Designing a Minibinder for an SMI1/KNR4 Family Protein

This site poses a problem of mixed chemistry. A helix on the target displays methionine, isoleucine and phenylalanine side chains, bordered by glutamates and polar loops. A binder has to cover the greasy patch while leaving the polar groups around it with either water or a suitable partner.

The target is an SMI1/KNR4 family protein from Eubacteriales: MWNKKLQEIKKMNAIFGEEINDGATEKDIQRFLEEIGDVISEEYLHPYINVLKRVNGLEFNGFILYGIDSTLLNNEPKQPINGFIDNNRVWHENEWQRKYIFFGDSNTSWYTYDLLTNKYYELDKPSGEIVDEFDNIDLLVDKLFGDALQ

The starting design is a helical minibinder of 82 residues: MSLEERIRRKKEYRIRYYREAVEEVLESGDPEAREELIEAIKKLRGAARNPPRELVEDNPELARAFEEGADALEELIEKLEQ

Co-folded model of the target and the binder:
């Protein structure tokens, strides 16, 4: 689904002499889960971990998919990573945002999971109004990549 | 959206991104940040000066877009090196 879009982003980046990140290693994922601790149940992160195994964070034209924070990685990433933990900490400074897990953002949108409704949402920045709804993380990531390629 | 339009959008985004970064670095006066930014922009300028041949060989408008991008990046380098 989003794999075709990821390959197009990779092709576009290559034209500009840029690369995309490799998938996170098992060691990277282990450190990530240890750092999160019990703050977010691993059950809710499992779909996101599968995305991380394929690409550990991505930026394209200001559309950002978060990855494992660089301080937790053994190796330098090919593209700078907007850290999942750091960004969620920042967004959660606002109380209304604490019910969401944030997976990415752009200038106009947040890409999230709502812990109360168990749904993935694209939210308008800064209002928090729902722009779109998705049944799984793959549909959310596909939308993010699609927006980036538009 | 055609490949050409996507290339133009990415070029415009990167130029805007670096233009803003240059302003921030010049305001801060941090010499290490300045040096790092110069290196990053030079790398992108090099890619713009040498686009994939198969992409531009029969597309003079796209070739021009890459050259215009390189020229814009060169102006940013000159601002940092003054």
């Amino acid at each position: 689904m989003w794999n075709k879009k990821l390959q197009e982003i990779k092709k576009m980046n290559a034209i500009f002499g840029e690369e995309i990140n490799d998938g996170a290693t098992e060691k990277d994922i282990q450190r990530f889960l240890e750092e999160i601790g019990d703050v977010i149940s691993e059950e809710y992160l499992h779909p996101y971990i599968n995305v991380l195994k394929r690409v550990n964070g991505l930026e394209f034209n200001g559309f950002i998919l978060y990855g494992i924070d660089s301080t937790l990685l053994n190796n330098e990433p090919k593209q700078p990573i907007n850290g999942f933990i750091d960004n969620n900490r920042v967004w959660h400074e606002n109380e209304w945002q604490r019910k969401y897990i944030f997976f990415g953002d752009s200038n106009t949108s947040w890409y999230t999971y709502d812990l109360l409704t168990n749904k993935y949402y694209e939210l308008d920045k800064p209002s928090g109004e729902i722009v779109d709804e998705f049944d799984n993380i793959d549909l959310l990531v596909d939308k993010l990549f699609g927006d980036a390629l538009q | 959206m055609s490949l050409e339009e996507r290339i133009r959008r990415k070029k415009e985004y990167r130029i805007r991104y670096y233009r803003e970064a240059v302003e921030e670095v010049l305001e801060s006066g941090d010499p290490e940040a300045r040096e790092e930014l110069i290196e990053a922009i030079k790398k992108l300028r090099g890619a713009a000066r040498n686009p994939p041949r198969e992409l531009v060989e029969d597309n003079p408008e796209l070739a021009r877009a890459f050259e215009e991008g390189a020229d814009a990046l060169e102006e940013l380098i000159e601002k940092l090196e003054q």

All structures here are computed, and every verdict on binding is a prediction from a modelled interface, not a measurement.

The binder's first helix lies across the site, with I7 against the target's M12, I15 and F16, and with R6, K10 and R14 reaching target glutamates. Binder residues L44, A47, P52, L55 and F66 add further packing. Each mutant is made from the best design so far, called the incumbent.

1. Given R6→F and A47→V, the mutant is expected to fall far short of the starting design in binding. In the incumbent, R6 forms a salt bridge with target E8, lies against M12 and hydrogen-bonds to the backbone of L149, while A47 touches target F16. Phenylalanine cannot make those polar bonds, and valine may crowd F16, but the mutant cannot be placed reliably, so both explanations are tentative.

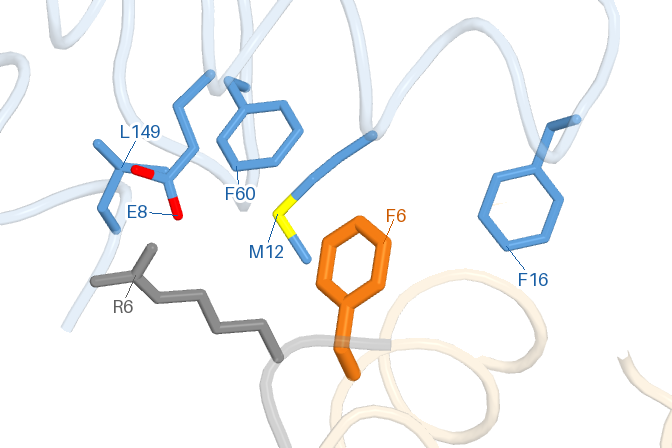
R6→F near target E8, M12 and L149, with the old side chain gray, the new one orange and target residues blue. The close-ups each come from a single predicted structure, whose polar contacts are dashed; the discussion ignores those that don't recur across predictions.

2. The mutant with L3→R and L55→F is predicted to be a weaker binder than the incumbent. Binder L3 only grazes target E8 and M12. Arginine rests on M12 but brings its positive charge near the target's K11, a plausible penalty. F55 keeps leucine's contact with target I15. Elsewhere, binder F66 gains target F16 and binder R6 loses M12.

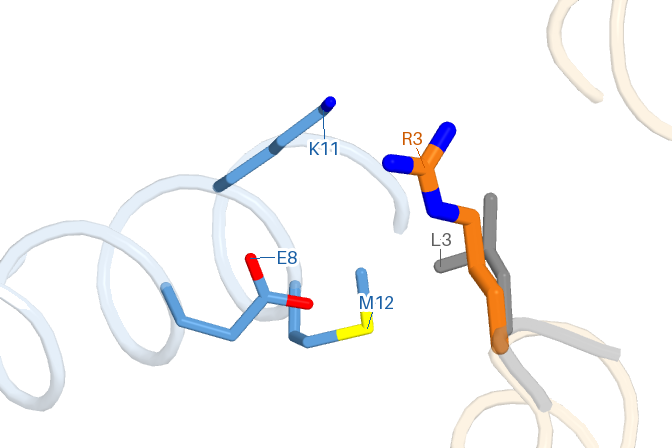
L3→R beside target E8, K11 and M12.

3. Carrying K43→N, the binder forms a weaker modelled interaction than the incumbent. The lysine, on the second helix, just brushes target G17, and asparagine makes no lasting contact. So small a difference does not explain the result.

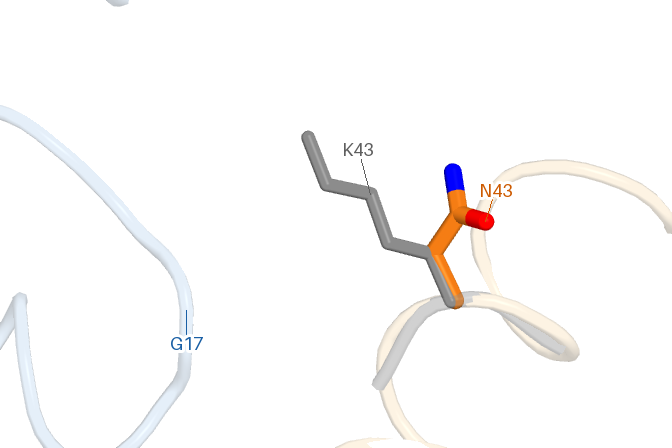
K43→N near target G17.

4. Predicted binding after R6→W is much weaker. No dependable placement emerges, and this time the change at position 6 stands alone. Tryptophan offers plenty of nonpolar surface but cannot replace the salt bridge to target E8, which suggests that arginine's charge, its slim shape or both matter here.

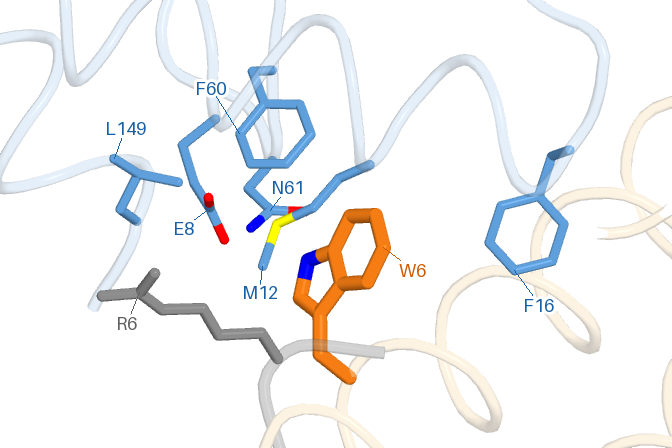
R6→W among target E8, M12, F60 and L149.

5. Given M1→L and R14→K, the mutant is expected to surpass the incumbent in binding. Leucine lies against target Q150 as methionine does. R14 pairs with both E18 and E59 of the target, whereas lysine keeps only E18. The contacts reveal neither why this helps nor which change is responsible. Both are carried forward.

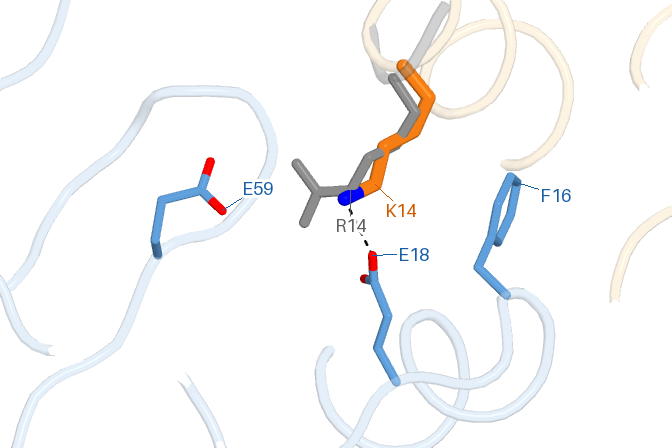
R14→K with target F16, E18 and E59.

6. The K10→M mutant, built from the new incumbent, is predicted to be by far the weaker binder. K10 lies along target M12, F16, F60 and N61, while its amino group bonds to N13 and E18. Methionine retains much of the packing but neither polar bond. Binder I7 and K11 also lose target F16, although F66 gains it. A long side chain here may need a polar tip to satisfy the groups it covers.

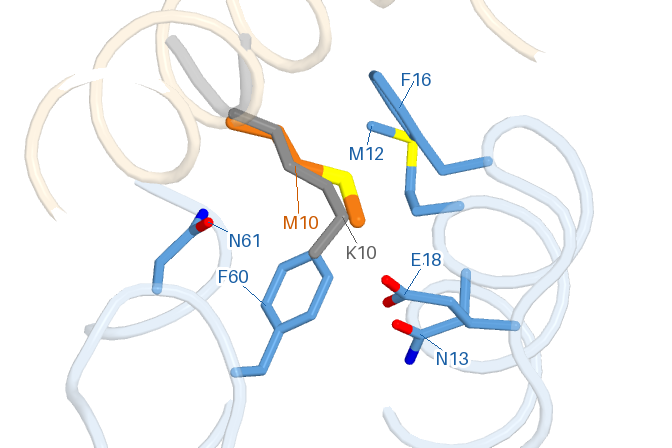
K10→M among target M12, N13, F16, E18 and F60.

7. Carrying L3→K and I7→L, the binder is expected to interact far more weakly than the incumbent. I7 sits on target M12, I15 and F16, with L3 at the edge of that patch. The mutant has no trustworthy bound structure. Repulsion from target K11 and an altered fit at binder position 7 are both possible causes.

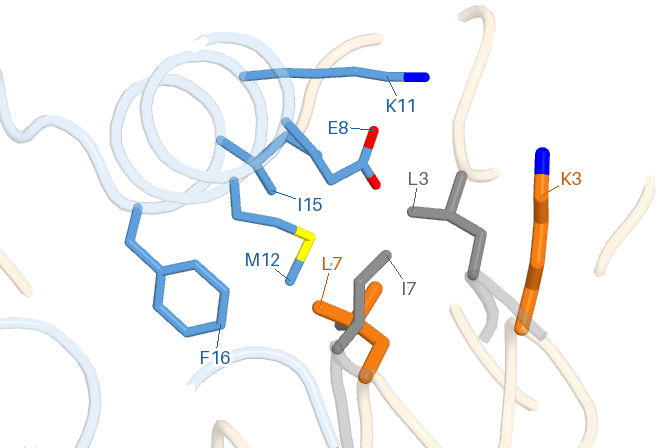
I7→L and L3→K, overlaid on the incumbent's pose, with target K11, M12, I15 and F16.

8. Computed binding after Y13→L is much weaker. The tyrosine lies over the target's N61 and G62 loop and hydrogen-bonds to E59 and the G62 backbone. Leucine reaches only N61, and binder K10 also loses its bonds to target N13 and E18. The ring and its hydroxyl probably help hold this stretch of helix in position.

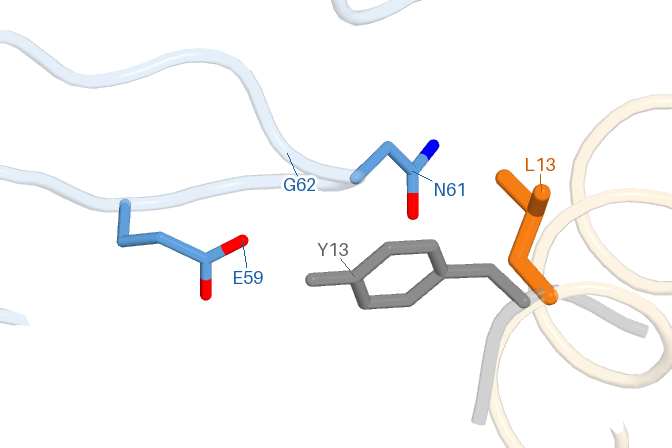
Y13→L beside target E59, N61 and G62.

9. Given L3→F and R6→H, the mutant is expected to bind far less well than the incumbent. Its position on the target is uncertain. Histidine is shorter than arginine and mostly uncharged, so it is unlikely to preserve the pairing with target E8, though F3 may share the blame.

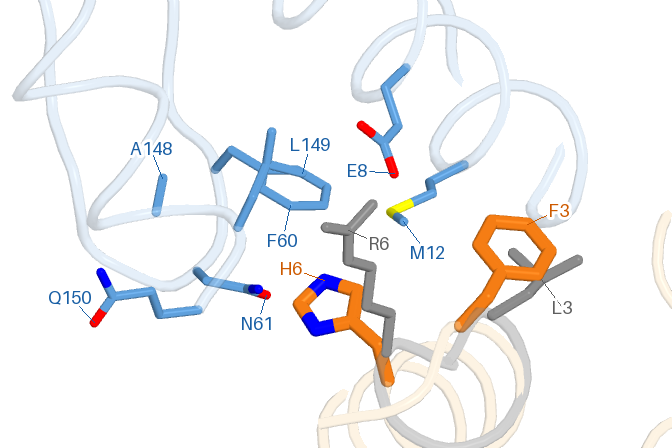
R6→H and L3→F near target E8, M12, L149 and Q150.

10. The mutant with R6→H and K14→V is predicted to be a far weaker binder than the incumbent. It removes the side chains that pair with target E8 and E18, and no convincing complex results. Losing charged anchors on both sides of the greasy patch is a likely cause, and valine is also a poor helix former.

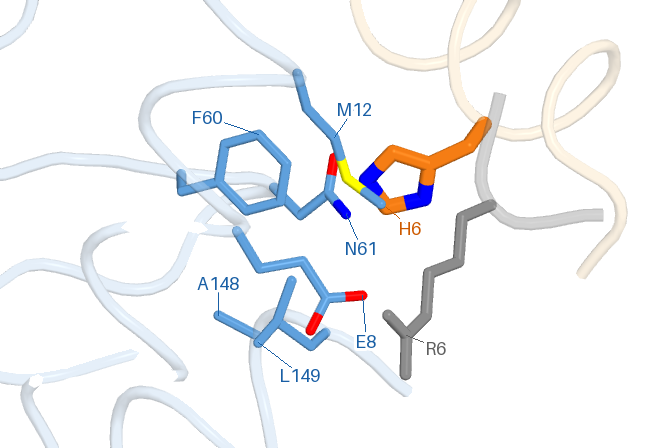
R6→H near target E8, M12, F60 and L149.

11. Carrying L44→Y, the binder makes a much weaker predicted interaction than the incumbent. Both residues touch target F16. Binder K10 shifts its packing from target M12 toward N13, and binder F66 gains F16. The larger ring may disturb its neighbours, but these modest shifts hardly account for so large a loss.

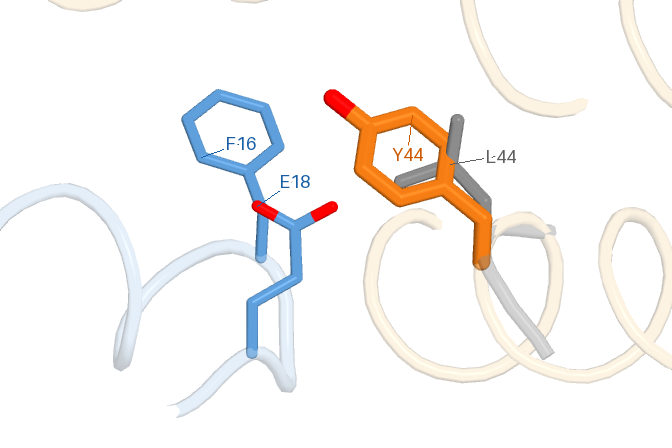
L44→Y beside target F16 and E18.

12. Modelled binding after I7→W and K10→S is far weaker. Both original residues contact target M12 and F16, and the mutant finds no clear way to sit on the site. Tryptophan may be too bulky, and serine is probably too short to reach target E18, but their effects cannot be separated.

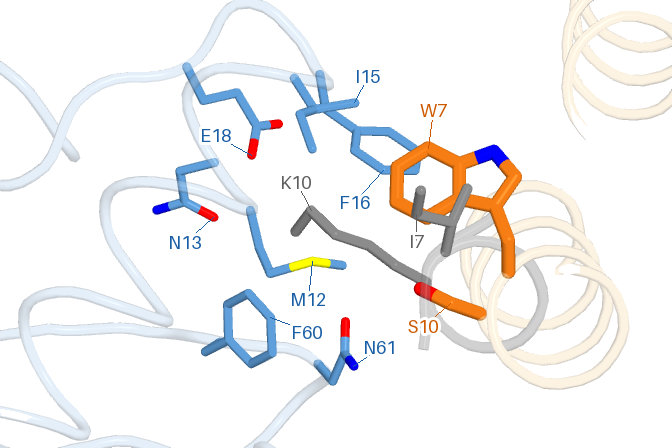
K10→S and I7→W, overlaid on the incumbent's pose, with target M12, I15, F16 and E18.

13. Given K10→A and K11→M, the mutant is expected to bind better than the incumbent. Alanine keeps only the contact with target F16, giving up the bonds to N13 and E18. Methionine meets F16 as binder K11 does, while binder I7 loses it. The polar bonds of K10 are therefore dispensable in this setting. Perhaps alanine leaves the target's polar groups open to water while M11 gives F16 a greasier neighbour. Neither change is tested alone, and both are carried forward.

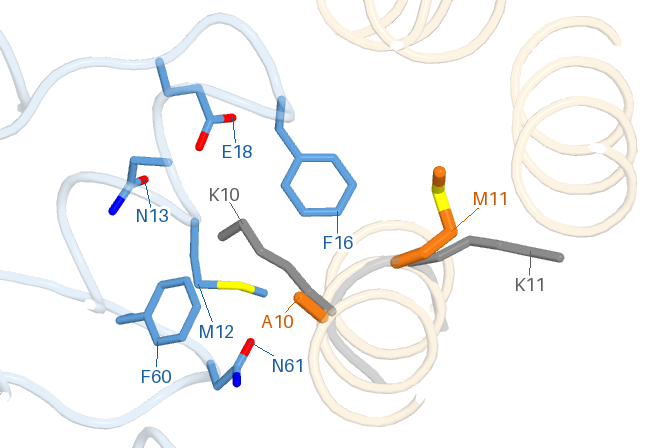
K10→A and K11→M among target M12, N13, F16 and E18.

14. The I7→L mutant, built from this new incumbent, is predicted to bind about equally well. Leucine keeps target M12 and I15 and adds F16, which binder F66 also gains. The extra contacts bring no clear benefit, so I7 stays. This tolerance casts suspicion on L3→K in mutant 7, although the backgrounds differ.

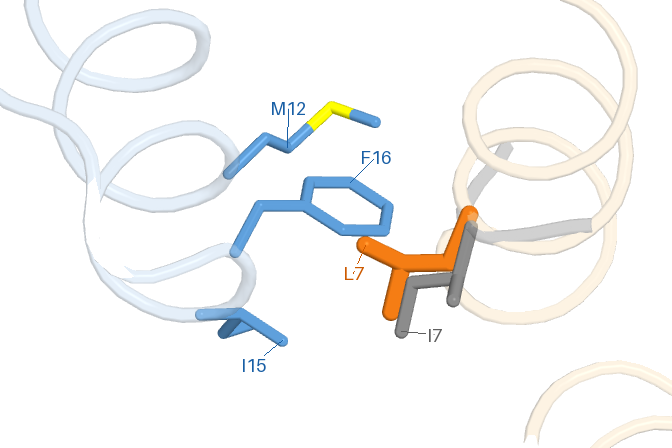
I7→L against target M12, I15 and F16.

15. Carrying L3→I and K14→A, the binder has a far weaker computed interaction than the incumbent. K14 now lies against target F16 and supplies the remaining salt bridge to E18, whereas L3 is peripheral. Losing the lysine seems the likelier cause, but there is no reliable bound structure to check this against.

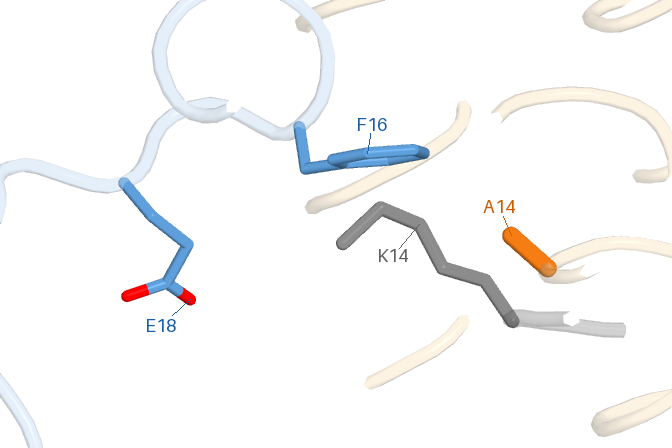
K14→A beside target F16 and E18.

16. Predicted binding after L3→F and M11→A is weaker. Phenylalanine spreads over the target's K11, M12 and I15, and alanine still touches F16. Binder R6 adds packing with target E8, but binder I7 loses M12. The ring may displace I7, or alanine may cover F16 less well than methionine.

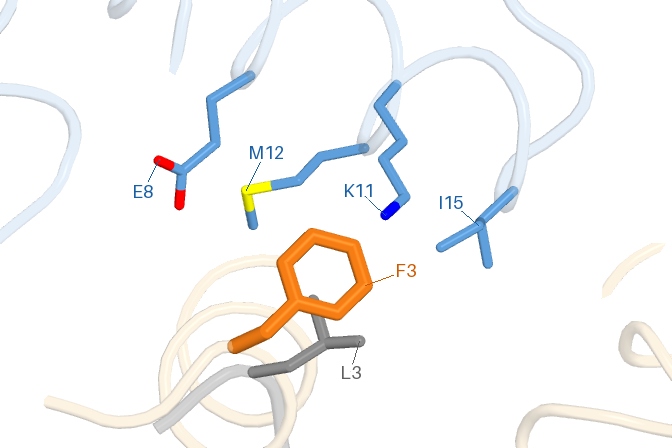
L3→F with target E8, K11, M12 and I15.

17. Given A48→M, the mutant is expected to outdo the incumbent in binding. Alanine at this position on the second helix has no persistent contact with the target, while methionine reaches F16. Its flexible, nonpolar chain probably buries more of the ring without displacing other contacts. The change is carried forward.

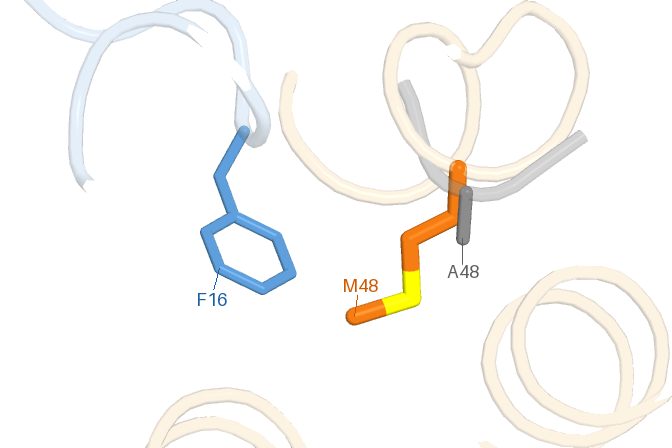
A48→M beside target F16.

18. The R8→L mutant is predicted to be neither clearly stronger nor clearly weaker than the new incumbent. Although position 8 belongs to the binder's first helix, neither side chain steadily engages the target, which fits the outcome. R8 stays.

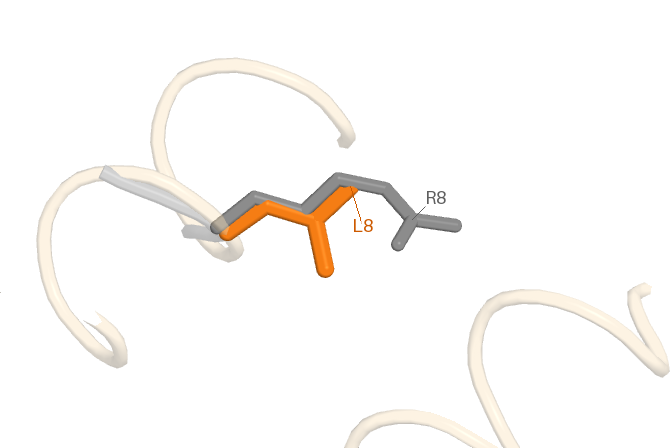
R8→L, with no target residue close enough to draw.

The best design overall is mutant 17, which combines M1→L, K10→A, K11→M, R14→K and A48→M and is predicted to bind far better than the starting design.

Its sequence is: LSLEERIRRAMEYKIRYYREAVEEVLESGDPEAREELIEAIKKLRGAMRNPPRELVEDNPELARAFEEGADALEELIEKLEQ

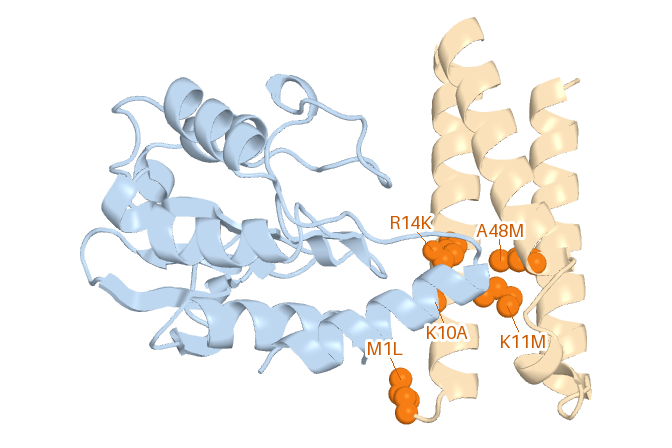
The final complex, with the target pale blue, the binder pale orange and side chains that differ from the start as orange spheres.

The predictions favor a nonpolar enclosure for target F16, built from binder A10, M11, L44, A47 and M48. Methionine improves on alanine at 48, and alanine at 10 is favored together with methionine at 11. Isoleucine or leucine at binder position 7 covers target M12 and I15, helped at I15 by binder P52, L55 and F66.

Around that core, they favor specific polar partners on the binder: arginine at 6 for target E8, lysine at 14 for E18, and tyrosine at 13 for E59 and the G62 backbone. They argue against aromatic residues at 6, leucine at 13, tyrosine at 44, asparagine at 43 and a lone change to methionine at 10. Less certainly, because the evidence comes from paired changes, they also disfavor a short nonpolar side chain at 14 and a positive charge at 3, next to the target's K11.